Engineer: The target is a type II toxin-antitoxin system death-on-curing family toxin from a Rhodothermaceae bacterium: MITRDHYRVELRDALRANQLAVGAKSRVLRESDLLSALGRPYHGYHESIYEKAAALVHAIIFNHAFFDGNKRTALYLVELLLKKSGYKLLGSDAEIYQNFCFVAAGKLSYEGLKEWLESIIVPLD

The starting antibody Fv, numbered sequentially along each chain, is: VH: EVQLVESGGGLVQPGGSLRLSCAASGFTIDDYAIHWVRQAPGKGLEWVGAIRLSRDTTNYADSVKGRFTISADTSKNTAYLQMNSLRAEDTAVYYCARYNFLFDDADSAYWGQGTLVTVSS VL: DIQMTQSPSSLSASVGDRVTITCRASQVLINSLAWYQQKPGKAPKLLIYAANKLQSGVPSRFSGSGSGTDFTLTISSLQPEDFATYYCQQYYSYPYTFGQGTKVEIK

The two are predicted to dock like this:
Amino acid sequence: MITRDHYRVELRDALRANQLAVGAKSRVLRESDLLSALGRPYHGYHESIYEKAAALVHAIIFNHAFFDGNKRTALYLVELLLKKSGYKLLGSDAEIYQNFCFVAAGKLSYEGLKEWLESIIVPLD
Amino acid sequence: EVQLVESGGGLVQPGGSLRLSCAASGFTIDDYAIHWVRQAPGKGLEWVGAIRLSRDTTNYADSVKGRFTISADTSKNTAYLQMNSLRAEDTAVYYCARYNFLFDDADSAYWGQGTLVTVSS
Amino acid sequence: DIQMTQSPSSLSASVGDRVTITCRASQVLINSLAWYQQKPGKAPKLLIYAANKLQSGVPSRFSGSGSGTDFTLTISSLQPEDFATYYCQQYYSYPYTFGQGTKVEIK
């Protein structure tokens, strides 16, 4: 599958990101959930960088793909997706953390997450 | 034993320039936003700006935009505040700080001891 | 930008008194609010983050409450070492902003 302008986050990226997040405690909780989350941006109609970023973050956090560190892992992965696709993430750490917590609690939908990401994702200079 | 140590303060004339350093130890500056906060003599706290290296972003207060630049050198684990076109109202103690709100850590915000900048003719 | 309005600007109280300081944001923060204590010649010290979470090592007589736009720092029984200036700070969005401070003086 060819994605036109956007980097495709791979399993090795996710495993390394979780290792960075929690060190020796790094562990996939359910491999099928992780693979589903990583594939989510490239299923269906996620064309824009905002749609792909939202799909990735929502799936990693909400599906609880790792035993621990899912929010931190999602951040590392979306930063990787954005950087390699020619974008960067604005916003303070607290703003990002609060939105990710809302995703984890089921209080921020994919659509809400996408709208917020549209306000803080900008092209690299 | 997280530490932040500011240096580079001093006396400078209006219109001059000065570079402050924030040397970090006990953590890697790639992992956190590093903030500059200042306090004029007898006044309250004013946020100056921040750098987030992992996202390649800088942000500034309107009062310093276009005059101040925040940068970092990861090999020295040090952030910098370059201050140009200095004015008398920039006279303050300048602090660097690390906030840790991202990872559910119980870590406090860490502040350096501050370095005094005096802008006077 | 989000303005933070702190009240009162100063107060005097006796040891053992309950002290309440308020802070109002010009926009909704949810809970991205911190409280700091600053003593003369020292850097600020974090007391409360996320509106109501006590920082490690801070005495339990300090507490925070509120959400949205209206926030309160409470010192349940003022001690001599609590003489200081207190600041609220929003950290929801850049630029970060502080309240103007509340000086607490011990009678």

Analyst: All structures and binding effects here come from prediction, not laboratory measurement.

Engineer: Assume light I30F is introduced. Is binding predicted to drop?

Analyst: No, it's predicted to rise. In CDR-L1, Ile30 rests against target Phe102, while Phe30 reaches both Phe102 and Gln98. The broader ring probably covers this helical surface better, outweighing a lost hydrogen bond from light Ser32 to target Gln98. This becomes the running best.

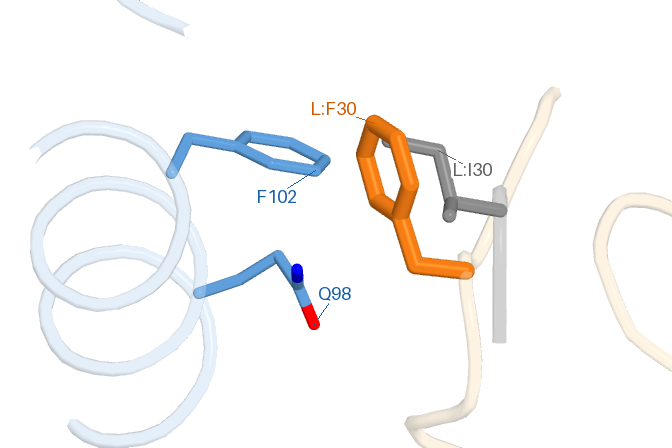
Light I30F beside target Gln98 and Phe102, with the old side chain gray, the new one orange and target residues blue. Dashes in these pictures mark polar contacts in a single prediction; only those that persist from model to model count as bonds in the text.

Engineer: Do heavy F103D and D104N with light F30L favour binding or disfavour it?

Analyst: They disfavour it in the prediction, so none is kept. In CDR-H3, Phe103 lies against target Lys71, Arg72 and Tyr97; Asp103 holds only Tyr97, adding a hydrogen bond there. Asn104 loses a faint touch on that tyrosine, and light Leu30 keeps the same partners. Reduced packing at heavy 103 is a plausible cause, though not isolated.

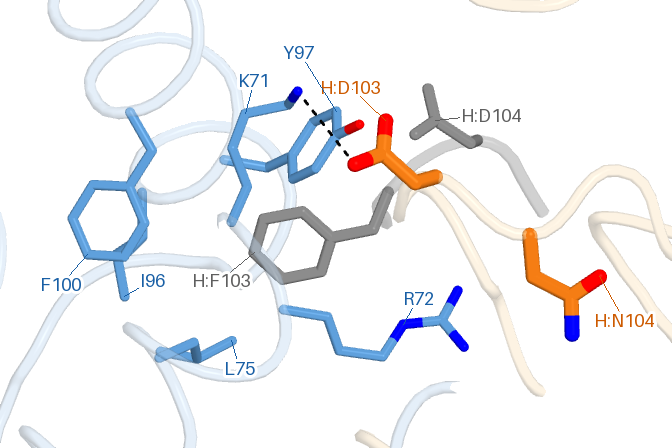
Heavy F103D and D104N near target Lys71, Arg72 and Tyr97.

Engineer: Determine whether heavy R55G with light Y92L retains, exceeds or falls short of the running best's binding.

Analyst: It's predicted to fall far short. Arg55, in CDR-H2, forms salt bridges with target Glu79 and Asp93, whereas glycine offers only a backbone hydrogen bond to Glu79. In CDR-L3, Leu92 makes backbone bonds but loses tyrosine's packing on target Glu95 and Gln98. Heavy Arg52 picks up Glu79, apparently without making up the loss.

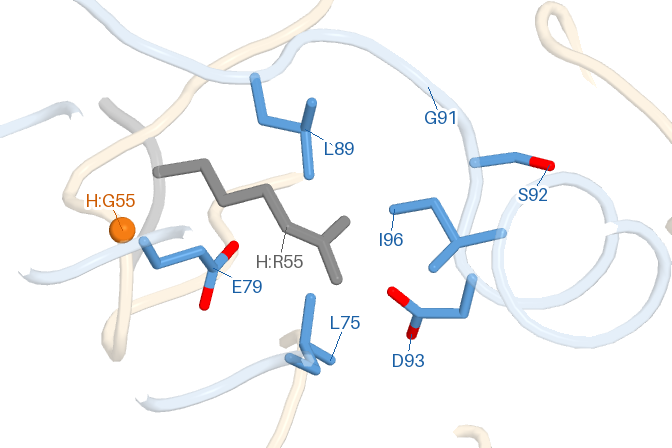
Heavy R55G among target Glu79, Leu89, Asp93 and Ile96.

Engineer: Would a candidate with light N31I and Y91N outcompete the running best?

Analyst: No, it's predicted to lose. Light 31 only grazes target Gln98 either way. Tyr91, in CDR-L3, sits against target Ala94, which the shorter, polar asparagine hardly reaches, and heavy Leu102 loses its packing on target Asp93. Uncovering that alanine may be the cost.

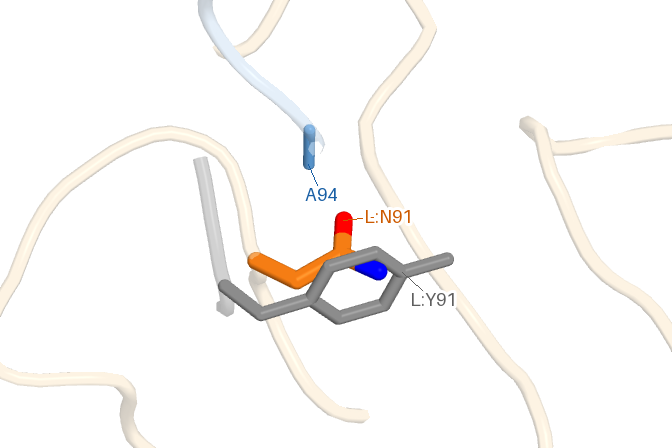
Light Y91N beside target Ala94.

Engineer: Assume light Y92V is introduced alone. Is binding predicted to drop?

Analyst: Yes, it's predicted to drop sharply. Valine preserves the backbone hydrogen bond to target Ser92 but gives up the packing on Glu95 and Gln98. New heavy-chain contacts with target Leu20 and Arg72 don't rescue it. This lone swap shows that the side chain matters, probably because a long, flat ring can lie along the helix.

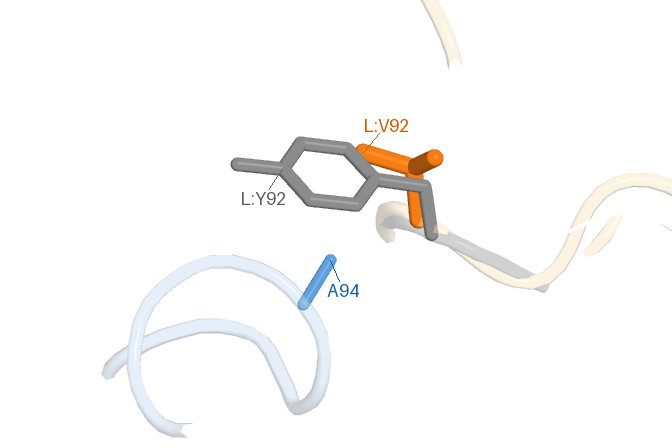
Light Y92V near target Ala94, with the old binder laid onto the new pose.

Engineer: Do heavy F101I and light S93R favour binding or disfavour it?

Analyst: They're predicted to favour it, and both enter the running best. Heavy 101 has no lasting target contact before or after. Light Ser93 only brushes target Ser92 and Glu95, but the longer, positive arginine forms a salt bridge with Glu95, and neighbouring light Tyr92 gains a backbone bond to it. Charge pairing is the visible explanation, though either swap could contribute.

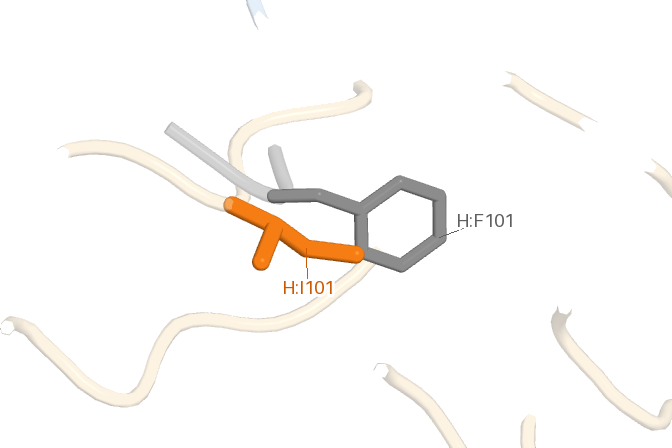
Heavy F101I, with no target residue close enough to draw.

Engineer: Does a candidate with heavy R52Y, heavy Y99H and light Y91S retain, exceed or fall short of the running best's binding?

Analyst: It falls well short in the prediction. In CDR-H2, Tyr52 hydrogen-bonds to target Asp93 and rests against it, but lacks the charge for arginine's salt bridge. Light Ser91 scarcely reaches target Ala94, and heavy 99 stays out of contact. Lost charge and lost bulk may both hurt.

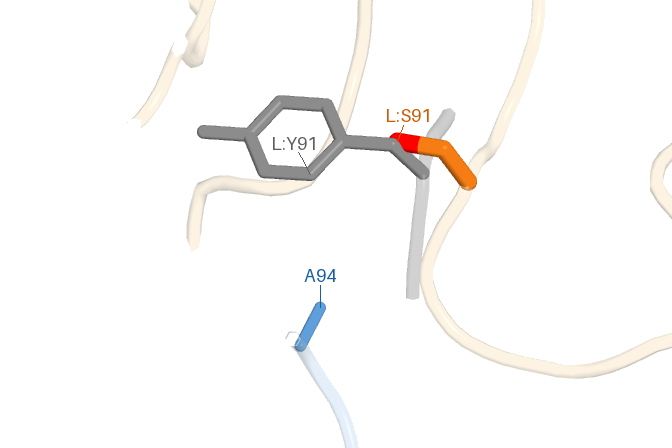
Light Y91S beside target Ala94.

Engineer: Would heavy Y99L with N100V outcompete the running best?

Analyst: Plausibly not; they're predicted to be evenly matched. Neither original CDR-H3 residue holds the target steadily. Afterwards, Val100 just skims target Asp93, and heavy Phe103 adds contact with target Ile96. The running best stands.

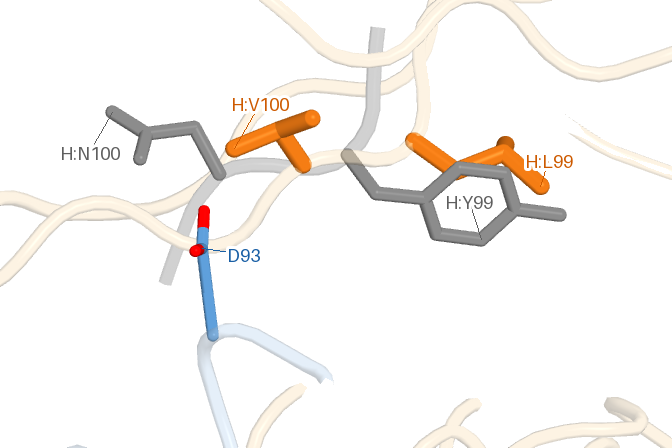
Heavy N100V and Y99L near target Asp93.

Engineer: Assume heavy A33S and L102G are introduced. Is binding predicted to drop?

Analyst: No, it's predicted to rise, and both are carried forward. In CDR-H1, Ser33 loses alanine's faint touch on target Asp93, and heavy 102 makes only glancing contacts as leucine or glycine. Nearby, though, heavy Phe103 gains packing on target Asp93 and Ile96, and heavy Arg55 bonds to target Gly91's backbone, while a few other contacts fade. Glycine may let the loop seat its phenylalanine more snugly, but that swap isn't isolated.

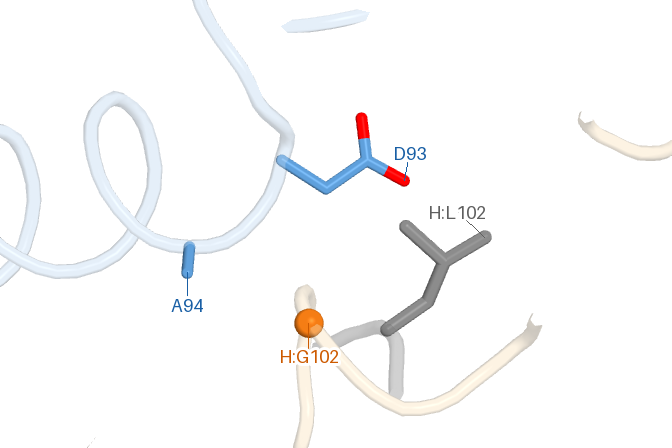
Heavy L102G near target Asp93 and Ala94, with the old binder laid onto the new pose.

Engineer: Do heavy R52I and F103I with light Y91S favour binding or disfavour it?

Analyst: They strongly disfavour it, by prediction. Heavy Phe103 now nestles among target Lys71, Arg72, Leu75, Asp93, Ile96, Tyr97 and Phe100; isoleucine keeps only Tyr97, suggesting that being hydrophobic isn't enough. Heavy Ile52 loses the salt bridge to target Asp93, and light Ser91 again loosens from target Ala94. The blame can't be divided.

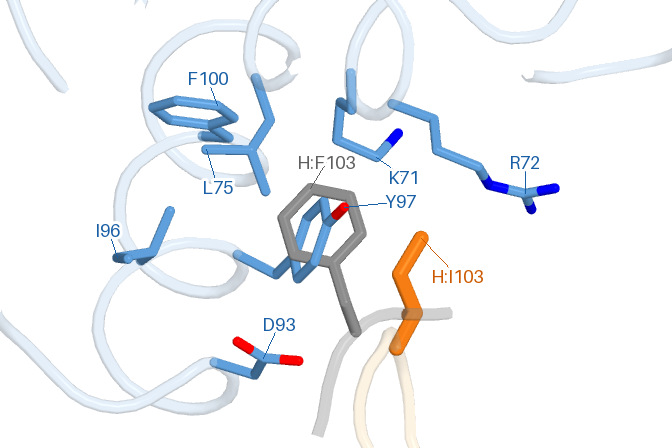
Heavy F103I among target Arg72, Leu75, Ile96, Tyr97 and Phe100.

Engineer: Determine whether heavy T57W, Y99L and N100V together retain, exceed or fall short of the running best's binding.

Analyst: They're predicted to exceed it, and all join the running best. In CDR-H2, Thr57 touches target Lys88, whereas Trp57 lies against Leu90, a natural hydrophobic partner. Heavy 99 and 100 remain out of contact, but adjacent Ile101 now meets target Asp93 and bonds backbone to backbone with Ala94. The Y99L and N100V pair looks neutral earlier, but that is before heavy A33S and L102G, so tryptophan can't take sole credit.

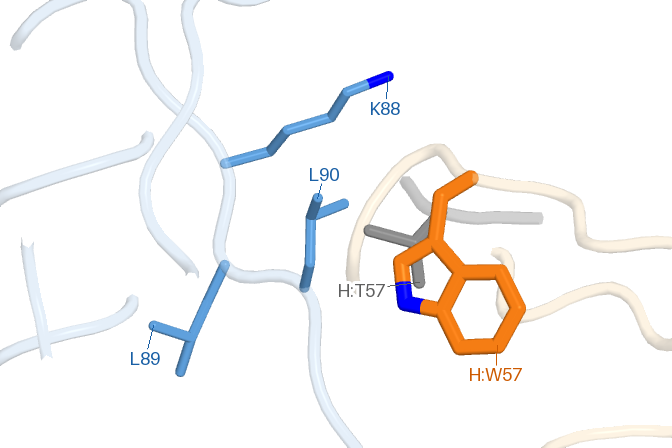
Heavy T57W beside target Lys88, Leu89 and Leu90.

Engineer: Would heavy W57T with light Y94L outcompete the running best?

Analyst: Plausibly not; the prediction puts them about level, so neither is kept. Heavy 57 returns from target Leu90 to Lys88, light 94 in CDR-L3 lets go of target Gly91 and Ser92, and heavy Ile101 loses its backbone bond. The contacts don't explain why this costs so little, but neither ring appears essential.

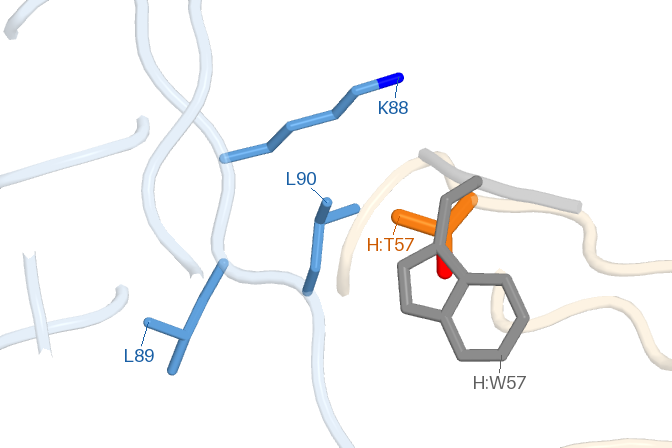
Heavy W57T beside target Lys88, Leu89 and Leu90.

Engineer: Assume heavy W57N and light Y92N are introduced. Is binding predicted to drop?

Analyst: Yes, a large drop is predicted. Heavy Asn57 still touches target Leu90. Light Asn92, however, loses the backbone bond to target Ser92 and the close packing on Ala94, Glu95 and Gln98. Given the Y92V result, losing the tyrosine is the likelier cause.

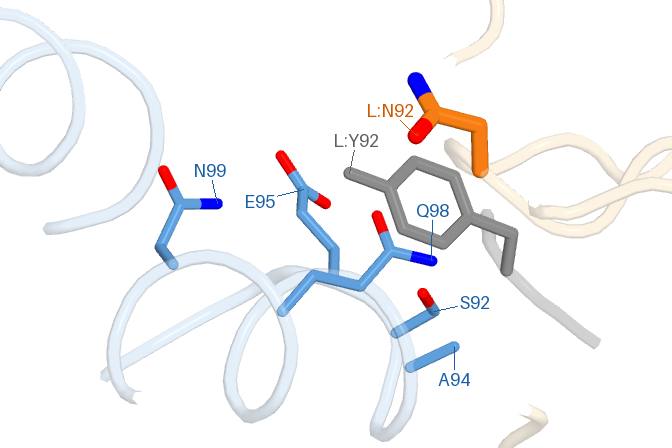
Light Y92N near target Ser92, Ala94, Glu95 and Gln98.

Engineer: Do heavy R55V and D56Q with light Y92H favour binding or disfavour it?

Analyst: They're predicted to disfavour it greatly, and the pose shifts. Heavy Val55 touches target Glu79 but forms neither of arginine's salt bridges. Heavy Gln56 removes a negative charge near target Asp125, yet loses the contacts with Lys88 and Leu124. Light His92 keeps only the backbone bond to target Ser92. Heavy Arg52 again reaches Glu79, seemingly to little effect.

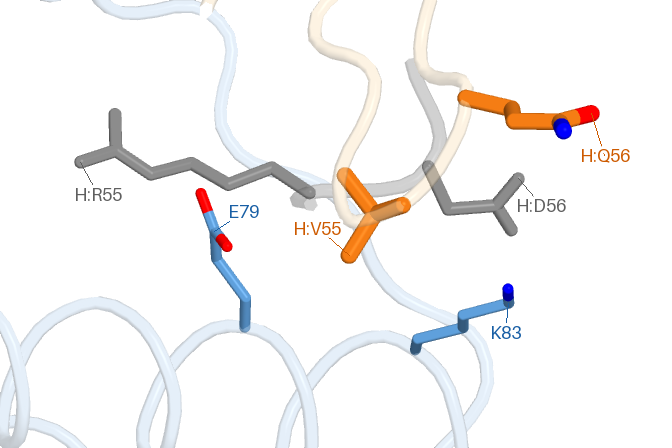
Heavy R55V and D56Q near target Glu79 and Lys83, with the old binder laid onto the new pose.

Engineer: Which design is best overall?

Analyst: The one carrying light I30F and S93R with heavy A33S, T57W, Y99L, N100V, F101I and L102G. Its modelled interface is confident, and it's predicted to bind far better than the start: VH: EVQLVESGGGLVQPGGSLRLSCAASGFTIDDYSIHWVRQAPGKGLEWVGAIRLSRDWTNYADSVKGRFTISADTSKNTAYLQMNSLRAEDTAVYYCARLVIGFDDADSAYWGQGTLVTVSS VL: DIQMTQSPSSLSASVGDRVTITCRASQVLFNSLAWYQQKPGKAPKLLIYAANKLQSGVPSRFSGSGSGTDFTLTISSLQPEDFATYYCQQYYRYPYTFGQGTKVEIK

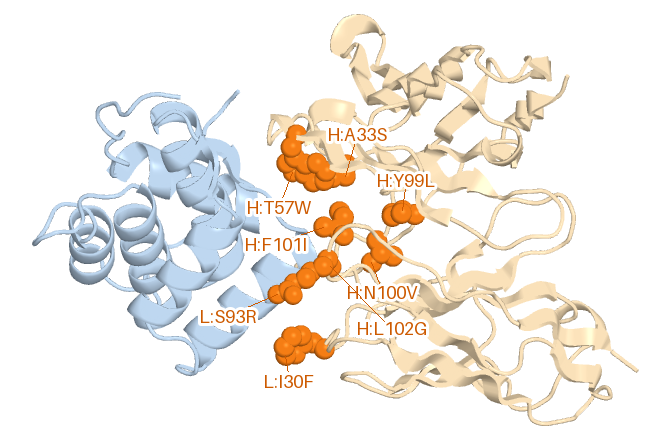
The whole final complex, with the target pale blue, the binder pale orange and changed side chains as orange spheres.

Engineer: What does this target want from a binder?

Analyst: The predictions favour positive charges at its acidic residues: heavy Arg52 and Arg55 at target Asp93, Arg55 also at Glu79, and light Arg93 at Glu95. Heavy Asp104 supplies the opposite charge for target Arg72.

They also favour aromatic rings against its helices: heavy Phe103 among target Leu75, Ile96, Tyr97 and Phe100, light Tyr91 on Ala94, light Tyr92 along Glu95 and Gln98, and light Phe30 on Phe102. Light 30 and 92 have single-swap evidence; the rest is inferred from combinations and contacts.

Heavy 57, 99 and 100 and light 94 look more forgiving, and heavy 102 can be small. The predictions argue against neutralising heavy 52 or 55, or shrinking the rings at heavy 103, light 91 and especially light 92, even when a hydrogen bond survives or a new one forms.